Student: Which surface of this Deinococcus ester cyclase does the minibinder cover?

The target sequence is MSEANRSIFQHFLDEVVERGNLSVIEDVISPQFLNHDPRLPHLPPDLEGEKRFFAELHASFESLEVQVQEFRAFQELVVCRSTWSGMHVGTFAGLPCTRRRVSLEVVDILKFRDGFLMERWGLLDHWHLLNQLKGDPT

The starting binder is MERKPIIRVVSGDYIAELYQYVDEDGDNVKELTIRDADDDEVVSLSRQRTDEDGESTSEFRELR

Predicted structure:
Amino acid sequence: MSEANRSIFQHFLDEVVERGNLSVIEDVISPQFLNHDPRLPHLPPDLEGEKRFFAELHASFESLEVQVQEFRAFQELVVCRSTWSGMHVGTFAGLPCTRRRVSLEVVDILKFRDGFLMERWGLLDHWHLLNQLKGDPT
Amino acid sequence: MERKPIIRVVSGDYIAELYQYVDEDGDNVKELTIRDADDDEVVSLSRQRTDEDGESTSEFRELR
């Protein structure tokens, strides 16, 4: 059960985050999903917010890679700490393309029910990402 | 000083917490802790330190 939930989220990381197969989002995330920590300030805290985030992510970055640093399951909880890296090729968070490879530290604390992701808490380090995208020339 | 988690989730027999702070060396630390909900003892601990240049090191401890 707990390992099944971890496997479901691994599938999400592989298909949605790395490969951009956005149709998989609805295979993993419940229509009743609540994101306690929306990934960007303007996103709604629900399934639509996740769809919009990953659409923007894949419109703005290419060659996305996920490196998992910590990935554990405890009953209905899954915790994952990972690094997402990608080539910045489009406008993201209002910043124009830089053609730099950047990385993003991500923490996900997830509750599953009946094989679907129901709730998320997390951290996406917006300040670190923005500093990389602005790219101080000096 | 006592640190407070920026995220605390109680679910079933477990508590998941995220801490974020700057350590003595000025490194940003993210610490992900799992506790037993019955006795509040740490089950596992994951810690990532990131310096100002974005270079990171990680550690993991399974305590129970």
């Amino acid at each position: 059960m707990s390992e099944a939930n971890r496997s479901i989220f691994q599938h999400f990381l592989d298909e949605v985050v790395e490969r951009g197969n956005l149709s998989v989002i609805e295979d993993v995330i419940s229509p009743q999903f609540l994101n306690h920590d929306p990934r960007l300030p303007h996103l709604p805290p629900d399934l639509e917010g996740e769809k919009r985030f990953f659409a923007e992510l894949h419109a703005s970055f290419e060659s996305l890679e996920v490196q998992v640093q910590e990935f554990r399951a405890f009953q209905e909880l899954v915790v994952c700490r990972s690094t997402w890296s990608g080539m910045h090729v489009g406008t993201f968070a209002g910043l124009p393309c830089t053609r730099r490879r950047v990385s993003l530290e991500v923490v996900d604390i997830l509750k599953f029910r009946d094989g679907f992701l129901m709730e998320r808490w997390g951290l996406l380090d917006h300040w670190h990402l923005l500093n990389q995208l602005k790219g101080d020339p000096t | 000083m006592e640190r407070k988690p920026i995220i605390r989730v109680v679910s079933g027999d477990y508590i998941a917490e995220l801490y974020q702070y700057v350590d003595e060396d000025g490194d940003n630390v993210k610490e992900l802790t799992i506790r037993d909900a019955d006795d509040d003892e740490v089950v596992s601990l994951s810690r990532q330190r990131t310096d100002e240049d974005g270079e990171s090191t990680s550690e993991f401890r399974e305590l129970r």

Tutor: Mostly a face of beta strands. The target's F74, L77, V79, V107, I109, W121 and L123 offer hydrophobic surface, alongside polar E70, R72, Q75, E76, R81, E105 and K111. All structures and outcomes here come from a computational model, so real binding may differ. The template is the best binder so far, initially the starting one.

Student: What does Q to K at position 48 of the binder do?

Tutor: It is predicted to weaken binding. The binder's strand residue Q48 hydrogen bonds to the target's E105, whereas lysine finds no lasting partner despite its complementary charge. The binder shifts, losing hydrophobic contacts with the target's V107 and I109.

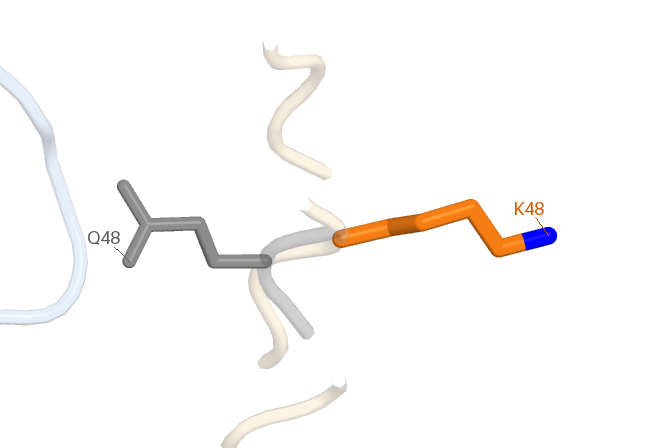
Q to K at position 48, with the old binder overlaid on the new pose, the old side chain gray and the new orange; target residues, blue in these close-ups, are too distant to appear. Here and below, any dashes link polar atoms that lie close in one sampled model; the description keeps to bonds found in a majority of the models.

Student: And I to M at position 7, in the first strand?

Tutor: That is expected to hurt. Both side chains rest against the target's I109, W121 and G122, so the contacts don't explain it. Perhaps the stiffer, beta-branched isoleucine suits the strand better.

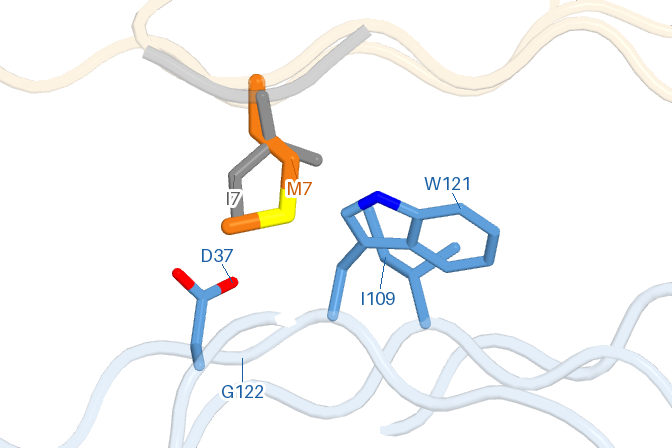
I to M at position 7, with target residues D37, I109, W121 and G122.

Student: What about S to L at position 11?

Tutor: Predicted binding weakens. In this binder loop, serine hydrogen bonds to the target's E76 and touches L77. Leucine touches both and reaches K111, but gives up the hydrogen bond. Its greasy bulk may sit poorly between charged residues.

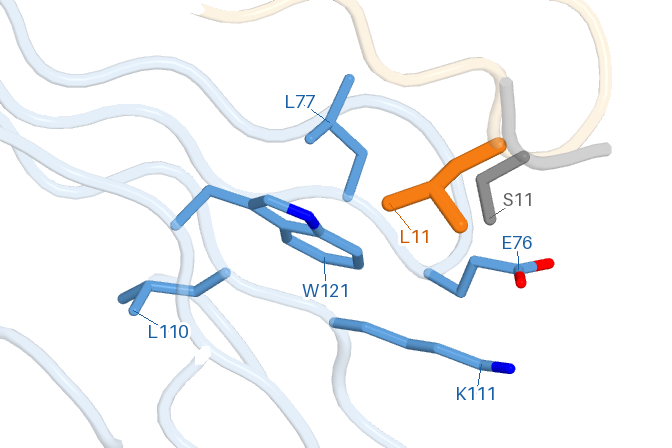
S to L at position 11, with target residues E76, L77, K111 and W121.

Student: And S to G at position 11?

Tutor: This is expected to help, and it becomes the template. Glycine only grazes the target, but the binder's V10 gains a backbone hydrogen bond to the target's K111, while its S46 loses a bond to R81. The serine's bond to E76 is evidently dispensable, and a small, flexible residue may let the backbone settle closer.

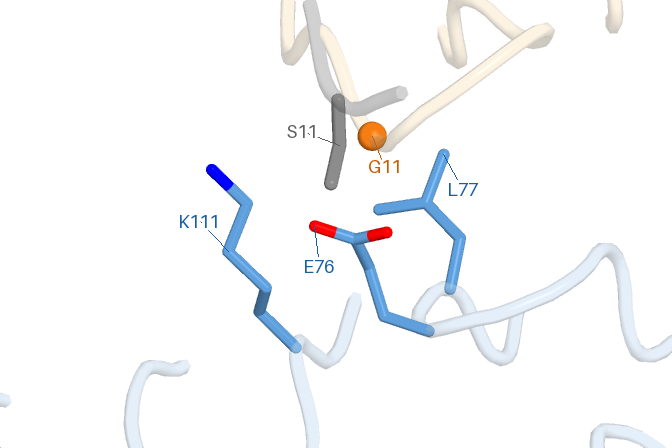
S to G at position 11, with target residues E76, L77 and K111.

Student: How about E to Q at position 17 with S to Q at position 46?

Tutor: Together they are predicted to weaken binding. The binder's strand residue 17 loses its faint contact with the target's I109, and A16 also leaves I109. On another strand, residue 46 stays against the target's E70 but switches its hydrogen bond from E70 to R81. Neither mutation can be blamed alone.

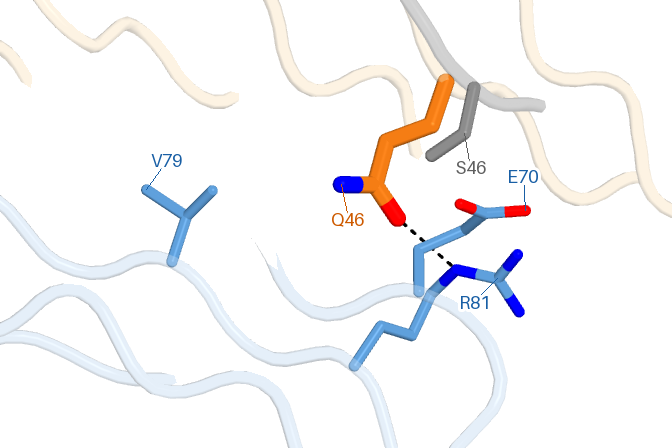
S to Q at position 46, with target residues E70, V79 and R81.

Student: What happens with Q to N at position 48?

Tutor: It is expected to hurt badly. Glutamine lies against the target's R81 and bonds to E105, while the shorter asparagine merely brushes L123. The pose moves, and the binder's I7 and V9 leave the target's I109. Taken with lysine, this suggests that both reach and an amide matter.

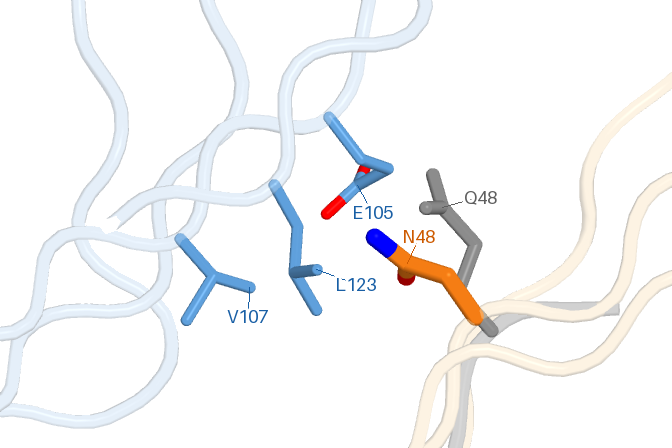
Q to N at position 48, with the old binder overlaid on the new pose and target residues E105, V107 and L123.

Student: And Y to D at position 14 with Q to E at position 20?

Tutor: The pair is predicted to weaken binding. In the binder's second strand, Y14 lies against the target's F74 and Q75. Aspartate keeps F74 and forms a salt bridge with R72, but loses Q75, while residue 20 loses its light touch on the target's L123. The binder docks differently, and this variant cannot separate the two mutations.

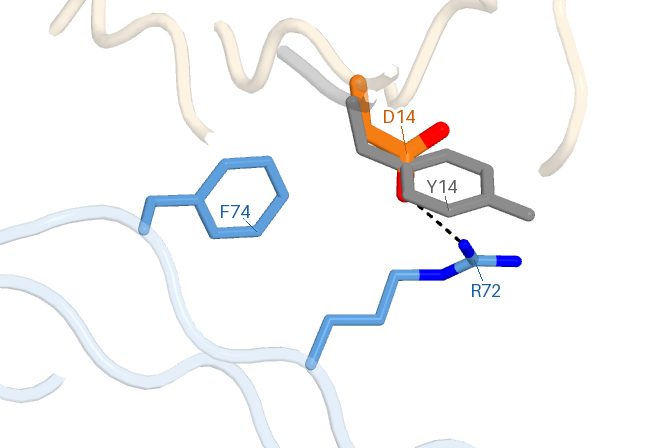
Y to D at position 14, with the old binder overlaid on the new pose and target residues R72 and F74.

Student: What does S to G at position 46 do?

Tutor: It is predicted to strengthen binding, so it joins the template. The serine's hydrogen bond to the target's E70 disappears and glycine hardly reaches that residue, but the binder's L32 now meets it. Removing the side chain may let the sheets approach more closely.

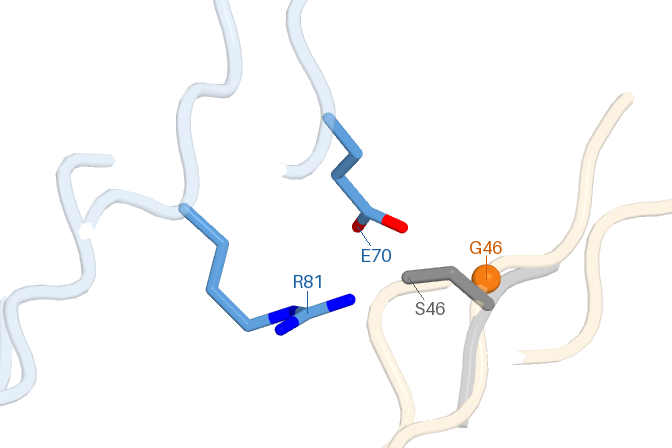
S to G at position 46, with target residues E70 and R81.

Student: And L to Y at position 32, in the third strand?

Tutor: Expect a large loss in predicted binding. Leucine nestles against the target's E70, V79 and I109. Tyrosine instead lies against I109, W121, G122 and L123, hydrogen bonding to D37 and the G122 backbone. The binder shifts, pulling its I7 and V9 off I109 and bringing its E62 near the like-charged E70. The ring is probably too large for the leucine's site.

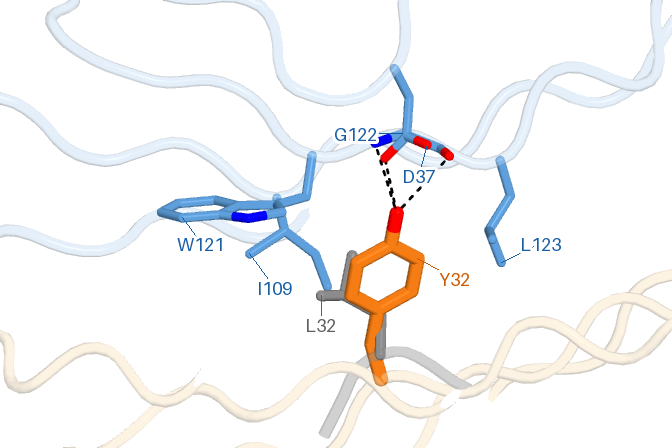
L to Y at position 32, with the old binder overlaid on the new pose and target residues D37, I109, W121, G122 and L123.

Student: What about G to T at position 12 with L to V at position 45?

Tutor: They are expected to help, and both enter the template. In the loop, threonine keeps the backbone hydrogen bond to the target's E76 and adds one through its hydroxyl. Strand residue 45 only skims the target's R72 either way. The binder's Q48 regains its bond to E105, F60 moves from E70 to R72, and D13 loses a backbone bond to Q75. The threonine's bond is a plausible cause, but neither mutation is tested alone.

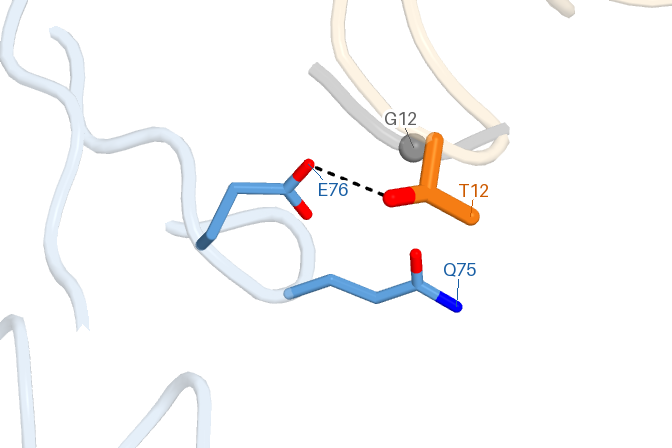
G to T at position 12, with target residues Q75 and E76.

Student: And Y to L at position 14?

Tutor: That is predicted to weaken binding sharply. Leucine keeps the target's F74 but not Q75. The pose shifts, and although some contacts form elsewhere, the binder's V10 loses its backbone bond to K111. Hydrophobicity alone seems insufficient here.

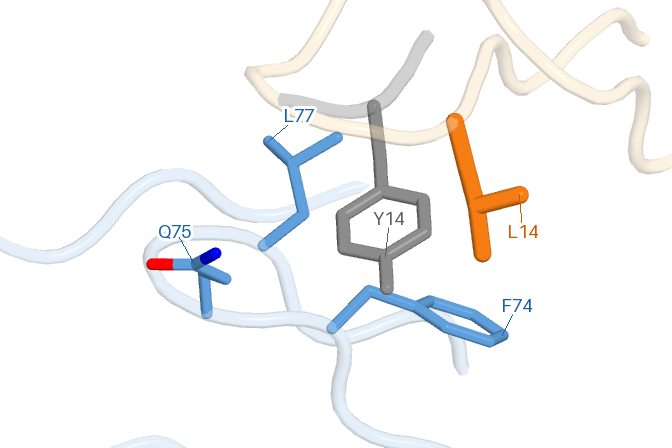
Y to L at position 14, with the old binder overlaid on the new pose and target residues F74, Q75 and L77.

Student: What about Y to D at position 14 by itself?

Tutor: It is expected to hurt greatly. Aspartate again pairs with the target's R72 and touches F74, but loses Q75, and the displaced binder's I7 and V9 leave I109. Every replacement here suggests that the broad tyrosine ring, spanning F74 and Q75, steadies the pose.

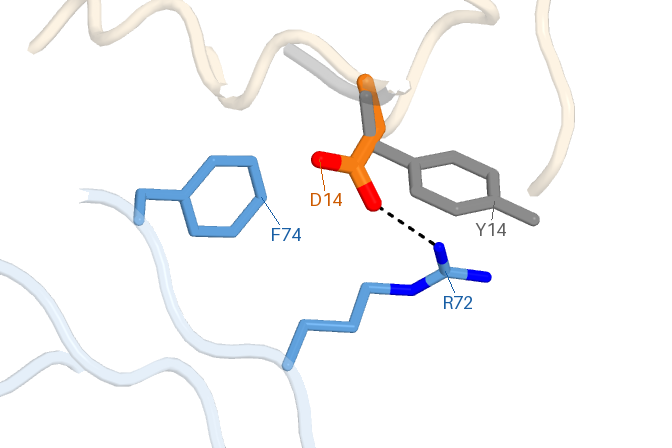
Y to D at position 14, with the old binder overlaid on the new pose and target residues R72 and F74.

Student: And G to N at position 46?

Tutor: The prediction is weaker binding. Asparagine presses against the target's E70, which glycine only grazes. However, the binder's L32 loses its backbone bond to R72, and both L32 and I34 leave V79, as if the side chain props the sheets apart.

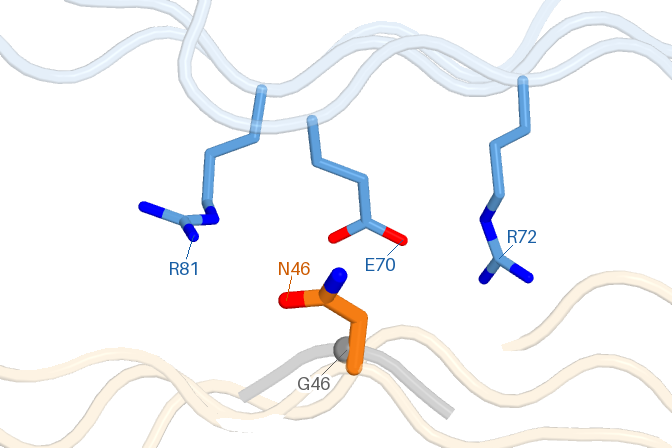
G to N at position 46, with target residues E70, R72 and R81.

Student: How about G to Y at position 46?

Tutor: This too is expected to hurt. Tyrosine contacts the target's E70 and hydrogen bonds to R81 and the Q69 backbone. Yet the binder's L32 again loses R72 and V79, and its V43 leaves F74. Gains at position 46 seem to cost the neighbors their fit.

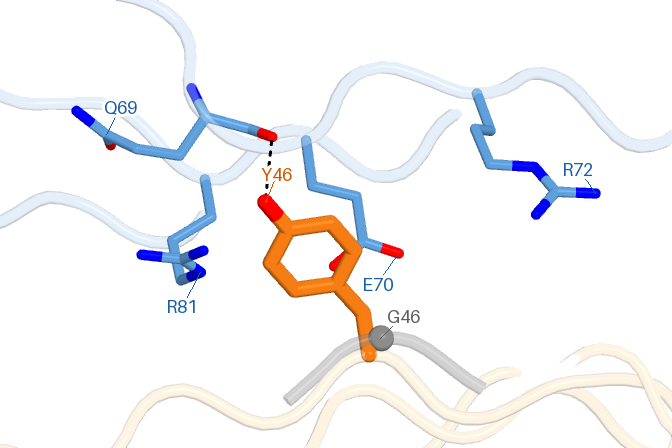
G to Y at position 46, with target residues Q69, E70, R72 and R81.

Student: What of I to V at position 15 with V to H at position 43?

Tutor: These strand mutations are predicted to weaken binding. Residue 15 loses a faint contact with the target's L77, and histidine meets F74 as valine does. The binder's D13 and K30 even gain polar contacts, so the contacts offer no clear explanation and single out neither mutation.

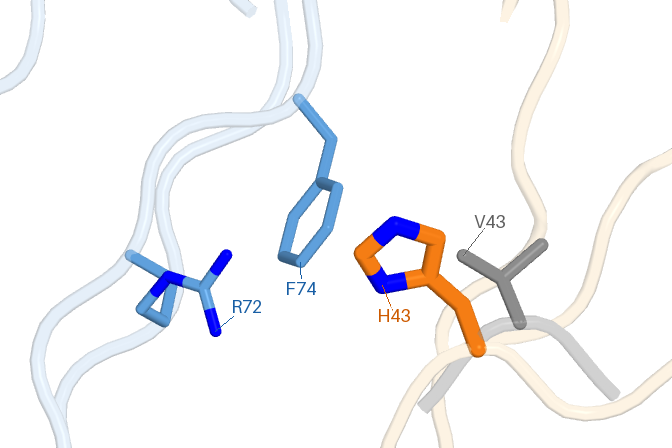
V to H at position 43, with target residues R72 and F74.

Student: And I to L at position 7 with K to Y at position 30?

Tutor: The combination is expected to hurt. Leucine keeps the target's I109, W121 and G122, and tyrosine, like lysine, rests on L123. Elsewhere, the binder's A16 gains I109 and its V43 loses F74. Losing beta branching at position 7 might matter, as with methionine, but the tyrosine could equally be responsible.

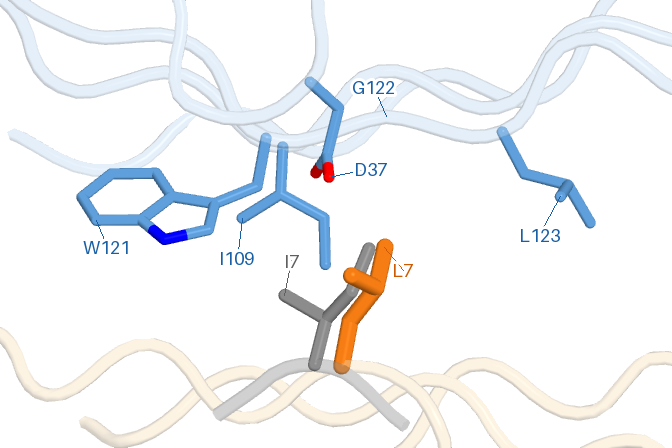
I to L at position 7, with target residues D37, I109, W121, G122 and L123.

Student: Which design is best overall?

Tutor: The template carrying S to G at positions 11 and 46, G to T at position 12, and L to V at position 45. It is predicted to bind much more strongly than the start, with a confidently modelled interface.

Its sequence is MERKPIIRVVGTDYIAELYQYVDEDGDNVKELTIRDADDDEVVSVGRQRTDEDGESTSEFRELR

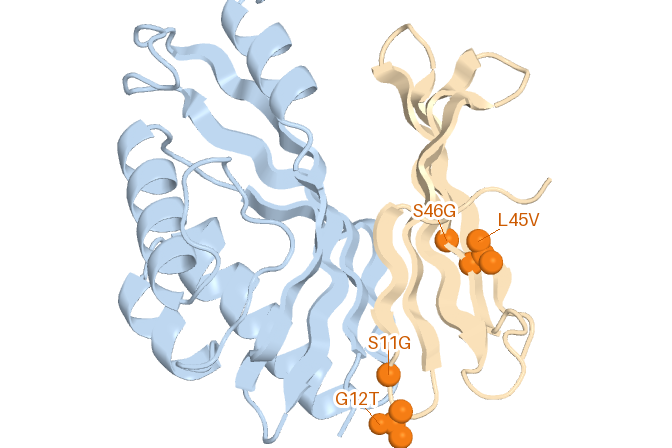
The final complex, with the target pale blue, the binder pale orange and side chains that differ from the start as orange spheres.

Student: So what does this target want from a binder?

Tutor: The predictions favor aliphatic side chains against its hydrophobic face: the binder's I7 and V9 on the target's I109 and W121, L18 on V107 and L123, and L32 and I34 on V79. The target's F74 and Q75 suit an aromatic ring at binder position 14.

Around that core, the favored design hydrogen bonds from the binder's Q48 to the target's E105, from T12 to E76, and from the V10 backbone to K111. Glycine is preferred at binder positions 11 and 46, apparently to make room.

The predictions argue against bulk at those two positions, tyrosine at 32, and replacing I7, Y14 or Q48 with the residues tried. A new hydrogen bond or salt bridge is not expected to pay if it dislodges the surrounding hydrophobic contacts.